The target is an oxidoreductase molybdopterin-binding domain-containing protein from Chlorobiaceae, or possibly one domain of it: MRVVENENTAIVCDSGQTKHRYRTFRGVLLKDFIDSAGVDMPNPRRRGEYYVLVRSTDDYNVIFAYNELYYGPAGEHTWVVFETDGEPLGENGPFLLLTAGDRVTGPRYVKCVNAVEVSKVAVPAP

The starting design is a 64-residue minibinder: QVAYDAPVSPEMLKKAEAWADKQREGGGEAYLDLDDVARKFAADPNFFGAIMRLRERYLKEKQQ

The two are predicted to dock like this:
Amino acid sequence: MRVVENENTAIVCDSGQTKHRYRTFRGVLLKDFIDSAGVDMPNPRRRGEYYVLVRSTDDYNVIFAYNELYYGPAGEHTWVVFETDGEPLGENGPFLLLTAGDRVTGPRYVKCVNAVEVSKVAVPAP
Amino acid sequence: QVAYDAPVSPEMLKKAEAWADKQREGGGEAYLDLDDVARKFAADPNFFGAIMRLRERYLKEKQQ
């Protein structure tokens, strides 16, 4: 079991209106994509201070907490996508981020994804 | 949702390994450069198959 095909994903704006609907899409979970490269955390007890930054060529960027992807429900519903409705992404490529688990999916819908970064936030000393 | 096995050539697996190794050398604790991947592979679905094989290997090593 390698790559997943999903059905019926709606892009919903913050007003509650559906802007888009994909009948199908193909991709991998964002956490699985990160795991292909691996993450080096010198102090795993600090994992709550880590974020995942998804970057795009049209400068629309979103973040996730590391823990929300690895220990929360979002990790099972956040996809890095290479195909929608049986077709290549075209000008929406090279990849698309779909957040099928968000109640309002539009704010973390990212076209033209070209980088994913896992980094620790700077936390001032107490 | 439906899972499937994407075909993966030895050449694509080698390219994906090189990509993954480069990401471990980057800034922060991990940095995944997908722009280089897209330009080199034209969003080839076989690359995603290779990525998933690397993930499975990583998880197996991590459990040991």
């Amino acid at each position: 079991m390698r790559v997943v095909e999903n059905e019926n994903t709606a892009i919903v704006c913050d007003s509650g209106q559906t802007k888009h609907r994909y009948r199908t899409f193909r991709g991998v979970l964002l956490k699985d994509f990160i795991d292909s490269a691996g993450v080096d955390m010198p102090n795993p007890r600090r994992r709550g201070e880590y974020y995942v930054l998804v970057r795009s060529t049209d400068d629309y960027n979103v973040i996730f907490a590391y823990n929300e992807l690895y220990y929360g429900p979002a990790g099972e519903h956040t996809w890095v996508v290479f195909e929608t409705d049986g077709e290549p992404l075209g000008e929406n490529g090279p990849f698309l981020l779909l957040t099928a688990g968000d109640r309002v999916t539009g704010p973390r819908y990212v076209k033209c994804v070209n980088a994913v970064e896992v980094s620790k936030v700077a936390v001032p000393a107490p | 949702q439906v899972a499937y096995d994407a075909p993966v050539s030895p050449e694509m697996l080698k390219k994906a390994e090189a990509w993954a190794d480069k990401q471990r050398e980057g800034g922060g604790e991990a940095y995944l450069d997908l722009d280089d991947v897209a330009r080199k592979f034209a969003a080839d679905p076989n690359f995603f198959g290779a990525i998933m094989r690397l993930r499975e290997r990583y998880l197996k090593e991590k459990q040991q």

The site combines the target's D32–A37 helix, its V113–K120 strand and the nearby F82 and F95. The binder pairs its own strand with the target's through backbone hydrogen bonds, and its helices cover the neighbouring hydrophobic surface. All structures here are computed, as is every verdict on whether binding rises, falls or holds; nothing is measured. Each design makes swaps in the incumbent, the best binder so far.

## Design 1: L32F, Y58R, K62R

With L32F, Y58R and K62R, the binder is predicted to hold the target about as tightly as the incumbent. On the binder's strand, F32 keeps leucine's backbone bond to target V116 and its packing on F33, A37 and V116, and adds I34. In helix 3, R58 trades tyrosine's packing on target D35 and G38 for contact with A37 and a hydrogen bond to the S36 backbone. Position 62 makes no steady contact either way. The incumbent stays.

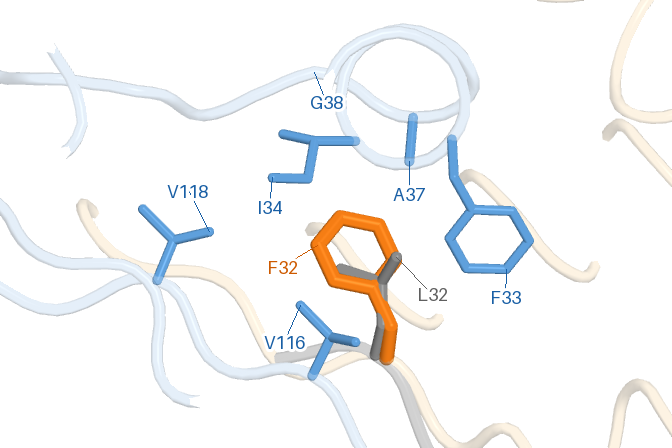
L32F, with the old side chain gray, the new one orange, and target residues including F33, I34, A37 and V116 blue. Throughout, dashed lines are the polar contacts of just the one model drawn; the text follows the consensus of the predictions, so the two can differ.

## Design 2: V2W, Q23L, I51M

If the binder takes V2W, Q23L and I51M, it is expected to bind less strongly. In the incumbent, V2 only grazes target V3–E5, Q23 rests on target A37, and I51 in helix 3 packs on target F33 and S36. The variant has no reliable placement, so blame cannot be assigned, and the swaps are dropped.

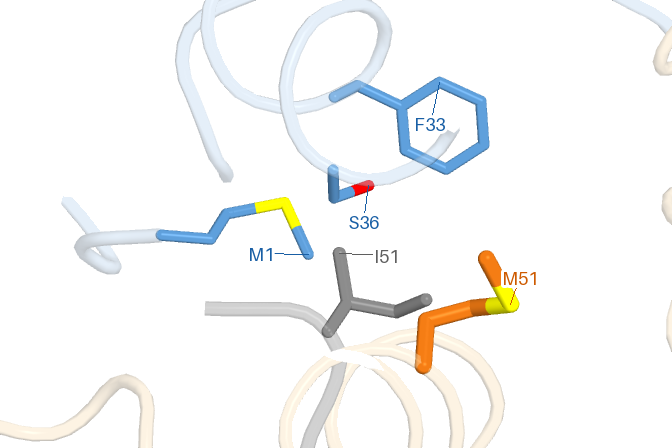
I51M beside target M1, F33 and S36.

## Design 3: R24G, V37I

Computed against the incumbent, R24G with V37I is negative for binding. Glycine removes the loop side chain that hydrogen-bonds to the target's A37 backbone, while isoleucine adds bulk where helix 2 meets target F95. Either could matter, but the variant's position is too uncertain to tell. Neither is kept.

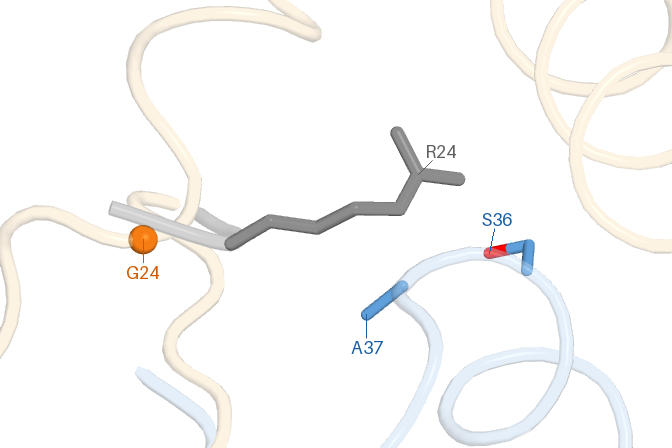
R24G beside target S36 and A37.

## Design 4: A20M, E29A

The A20M, E29A design is a looser predicted binder than the incumbent. Binder A20, in helix 1, brushes target S36 and A37, and loop residue E29 lies lightly against target V39, D40, Y50 and V118–K120. These faint contacts do not explain the loss, and no trustworthy complex emerges. The incumbent stands.

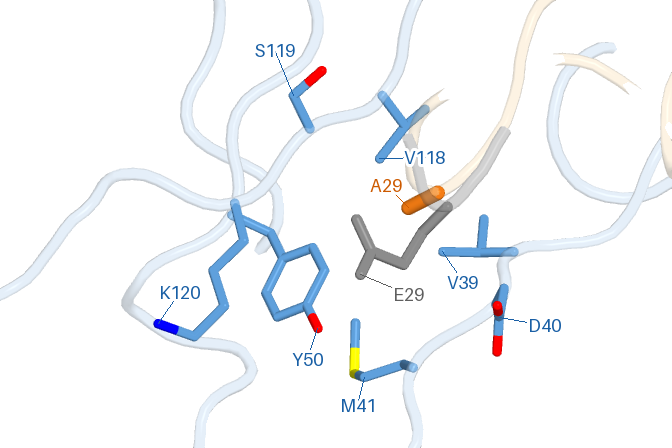
E29A near target D40, Y50 and V118–K120.

## Design 5: R24A, Y31F, L34S

Given R24A, Y31F and L34S, the binder is expected to bind less strongly, and its docking is unresolved. Alanine cannot make R24's bond to target A37. Phenylalanine keeps the ring that lies on target A115 and E117 but lacks the hydroxyl. Small, polar serine would probably cover target F33 and F95 poorly compared with L34, which begins helix 2. All are discarded.

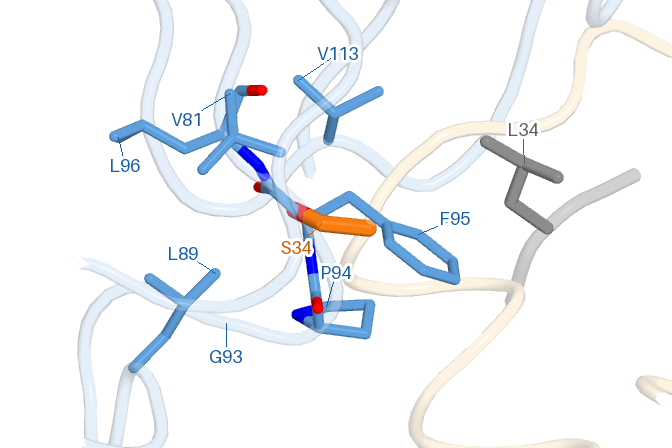
L34S, laid onto the earlier design's pose, near target P94, F95 and V113.

## Design 6: V37H, A43Y

For V37H with A43Y, the computed outcome is negative for binding. Both sit in helix 2, where V37 packs on target F95 and A43 has no lasting contact. A polar histidine may suit that greasy spot badly, but without a dependable model, and with tyrosine added too, this is only an inference. The incumbent remains.

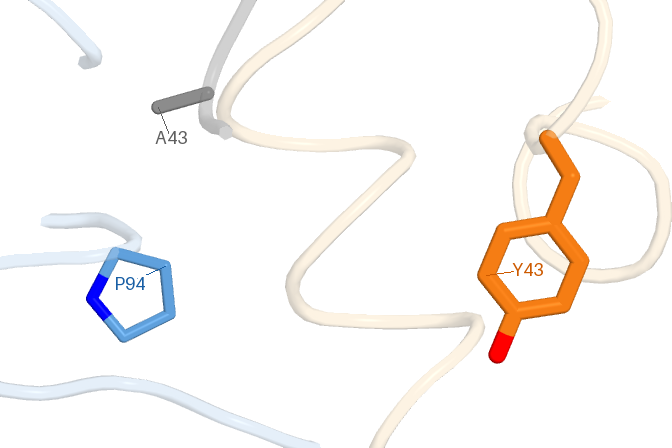
A43Y, laid onto the earlier design's pose, near target P94.

## Design 7: Q23S, L32F, K62R

Combining Q23S, L32F and K62R gives a tighter predicted binder than the incumbent. F32 again adds target I34 to its packing, plausibly filling the space between the target's helix and strand more fully. S23 gives up glutamine's contact with target A37, and R62 comes near the like-charged target R47. Elsewhere, binder L54 gains contact with target S36, and binder Y58 hydrogen-bonds to target D40.

L32F and K62R also appear in the level design 1, so the gain belongs to the combination. This becomes the incumbent.

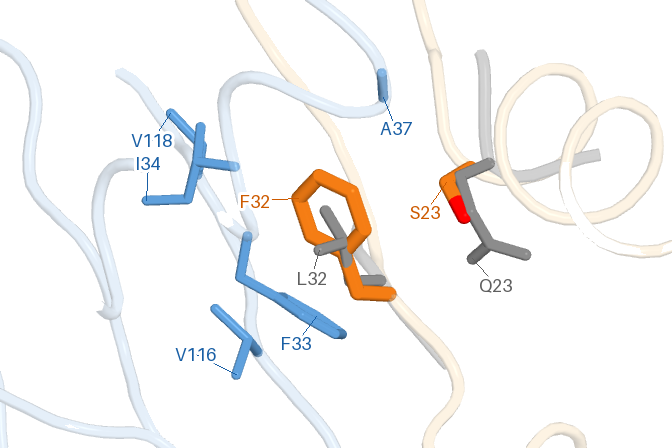
L32F and Q23S with target F33, I34, A37, V116 and V118.

## Design 8: G49A

If the binder takes G49A, it is expected to bind more strongly. Both glycine and alanine merely graze target M1, so contacts do not explain the gain. Alanine favors helices more than glycine does and may steady helix 3. The swap is carried forward.

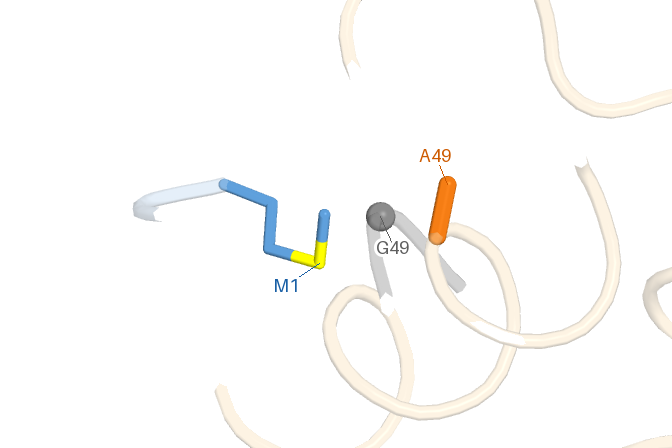
G49A beside target M1.

## Design 9: Y31F, L34Y, F48M

Computed against the incumbent, Y31F, L34Y and F48M are strongly negative for binding, leaving no credible docked arrangement. Binder Y31 lies on target A115 and E117, L34 on target F33, F95, N114 and A115, and F48 on target V28, F33 and F82. Tyrosine may be too large at 34, as serine may be too small, though both designs also carry Y31F and another swap. None is kept.

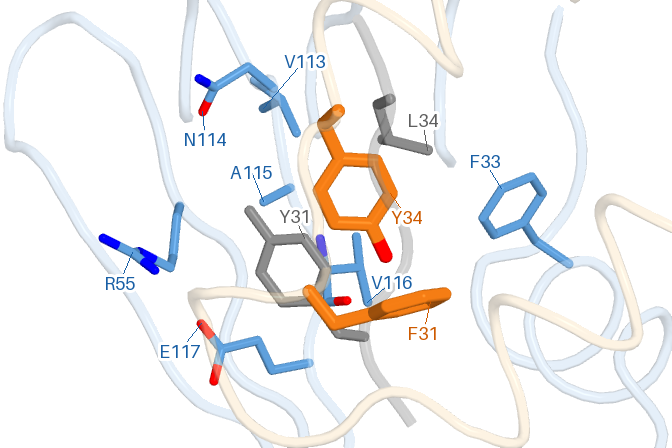
L34Y and Y31F, laid onto the earlier design's pose, with target F33 and V113–E117.

## Design 10: A30S, F32Y, E56M

The design with A30S, F32Y and E56M is a far looser predicted binder, with an uncertain placement. Binder A30 and F32 pair with target V118 and V116, while E56 hardly reaches target M1. Both strand swaps add a hydroxyl to a hydrophobic contact, a plausible but untested cause. The incumbent holds.

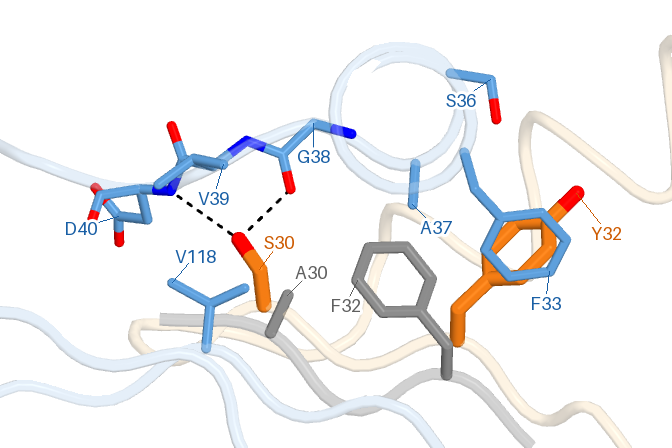
F32Y and A30S with target F33, A37, V39 and V118.

## Design 11: A20D, M52R

With A20D and M52R, the binder is expected to bind far less strongly. Binder A20 now packs on target A37, and M52 in helix 3 on target M1 and V28. Both swaps put charge into nonpolar contacts, which probably costs hydration energy, though no reliable structure confirms it. They are dropped.

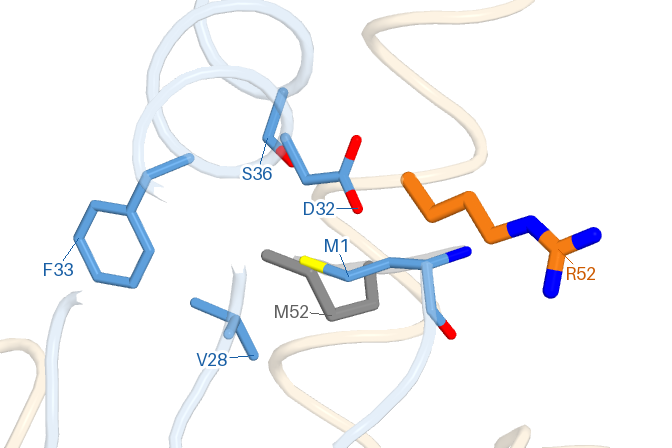
M52R near target M1, V28, D32 and F33.

## Design 12: Q1L, Y58F

For Q1L with Y58F, the computed outcome is about flat. At the binder's tip, glutamine skims target E5 and R26, whereas leucine packs on target V4 and W79. F58 loses tyrosine's hydrogen bond to the target V39 backbone, but extends its packing from G38 to S36 and A37. Gains and losses may cancel, and the incumbent stays.

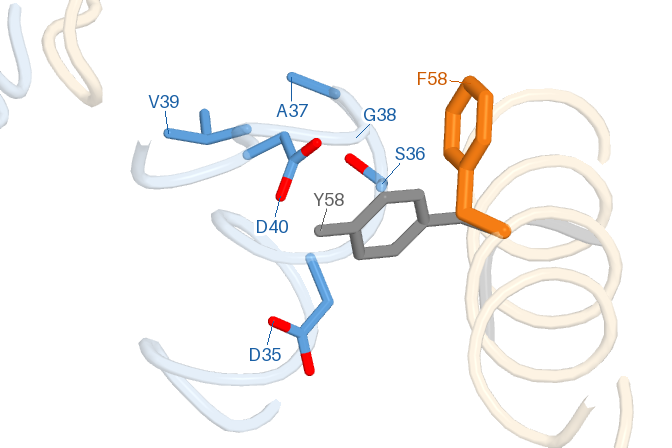
Y58F along target D35–D40.

## Design 13: F48I, R53K, Y58R

Together, F48I, R53K and Y58R give a tighter predicted binder than the incumbent. All lie in helix 3. I48 keeps target F82, leaves V28 and F33, and picks up F95. Position 53 stays clear of the target. R58 packs on target S36–G38 and hydrogen-bonds to the S36 backbone instead of V39; arginine is well suited to the exposed carbonyls at a helix's end.

Binder D35 also gains a hydrogen bond to target N114, binder F32 loses target F33, and binder R62 is no longer near target R47. No swap is isolated, and all are carried forward.

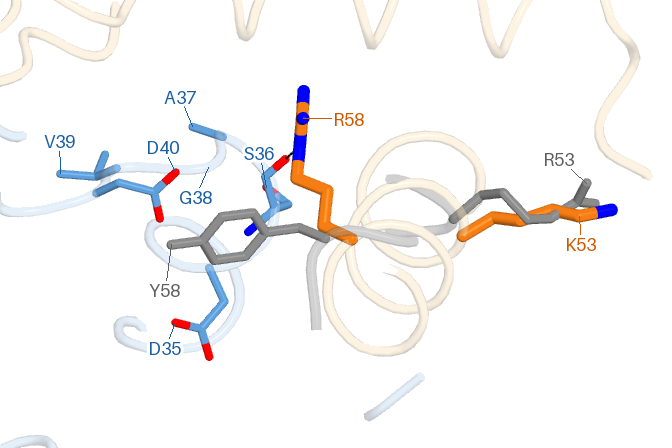
Y58R and R53K with target D35–D40.

## Design 14: Y31R, R55A

If the binder takes Y31R and R55A, it is expected to bind more strongly. On the strand, R31 loses tyrosine's contact with target A115 but forms a salt bridge with target E117, despite the nearby positive charge of target R55. In helix 3, A55 gives up a salt bridge to target D32 yet still packs on D32, D35 and S36.

The smaller side chain may let the helices settle differently: binder A20 and L54 gain target S36, and binder F32 regains target F33, although binder L34 and R58 shed some packing. The pair shares the credit and makes the new incumbent.

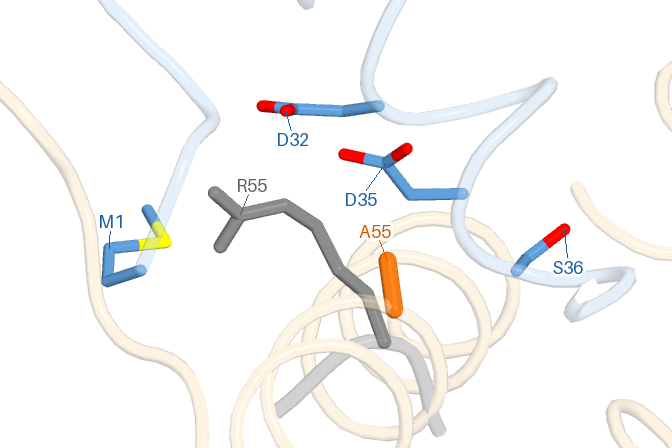
R55A beside target D32, D35 and S36.

## Design 15: R24E

Computed against the incumbent, R24E is strongly negative for binding, and the complex becomes uncertain. Binder R24 packs on target A37 and hydrogen-bonds to its backbone. Glutamate cannot donate that bond and brings negative charge to the negative end of the target helix. Glycine and alanine also lack the donor and appear in losing designs, which suggests the bond matters. R24 stays.

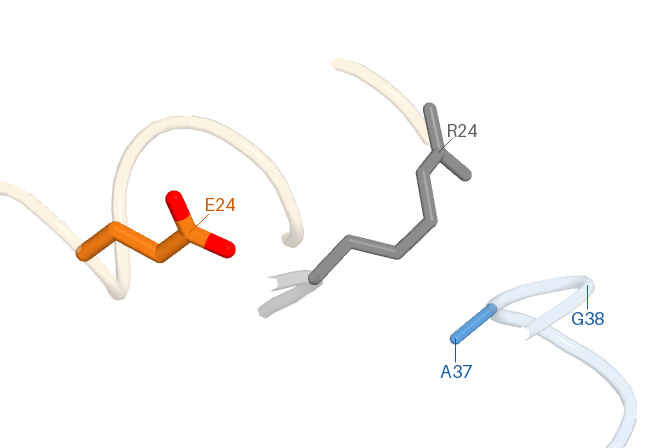
R24E, laid onto the earlier design's pose, beside target A37 and G38.

## Design 16: D33F

The D33F design is a far looser predicted binder, with no well-defined position on the target. Binder D33 only brushes target N114, so its contacts do not explain the drop. It joins the strand to helix 2, where aspartate might cap the helix or phenylalanine might crowd the junction. The swap is rejected.

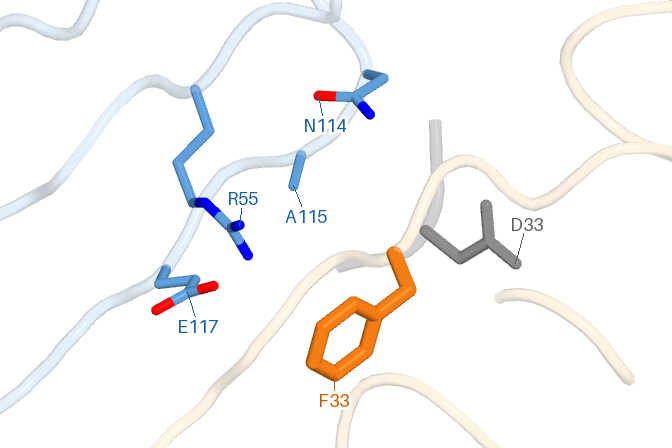
D33F near target R55, N114, A115 and E117.

## Design 17: V37A, I48F, L59K

With V37A, I48F and L59K, the binder is expected to bind less strongly. Binder A37 loses valine's packing on target F33 and F95. F48 adds target V28 and F33 to isoleucine's contacts, but binder M52 loses target D32 and F33. K59 just reaches target D35, where leucine makes no steady contact. Lost packing at 37 is a plausible cause, though it is not isolated. The incumbent stays.

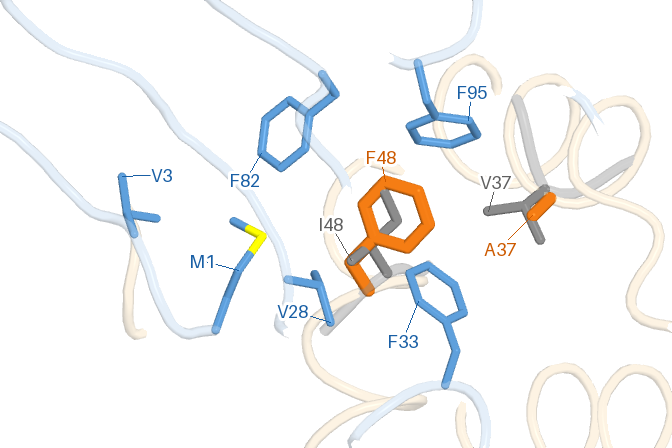
I48F and V37A with target V28, F33, F82 and F95.

## The resulting binder

The best overall is design 14, which carries Q23S, Y31R, L32F, F48I, G49A, R53K, R55A, Y58R and K62R. It is predicted to bind far better than the start, with a confidently modelled interface.

Its sequence is: QVAYDAPVSPEMLKKAEAWADKSREGGGEARFDLDDVARKFAADPNFIAAIMKLAERRLKERQQ

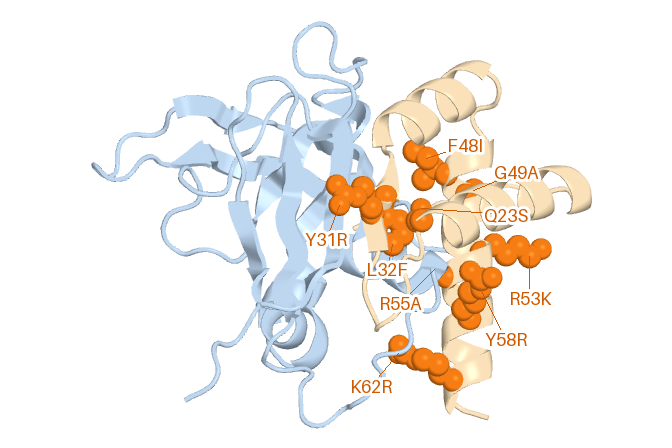
The whole final complex, with the target pale blue, the binder pale orange, and side chains that differ from the start as orange spheres.

## What this target wants

The predictions favor a binder whose A30, F32, L34 and D35 make backbone bonds to target V118, V116 and N114. Beside this pairing, they favor hydrophobic cover for target F33, I34, F82 and F95: phenylalanine at binder position 32, aliphatic side chains at 34, 37, 48 and 51, and methionine at 52. Around the edge, the best design uses arginines at 24 and 58 for the backbone at the end of the target helix, arginine at 31 for target E117, and a small alanine at 55.

Single swaps give the firmest evidence, favoring alanine over glycine at binder position 49 and arguing against glutamate at 24 and phenylalanine at 33. More tentatively, since these come in combinations, the predictions disfavor charge at 20 and 52, hydroxyls at 30 and 32, and departures from leucine at 34 or valine at 37.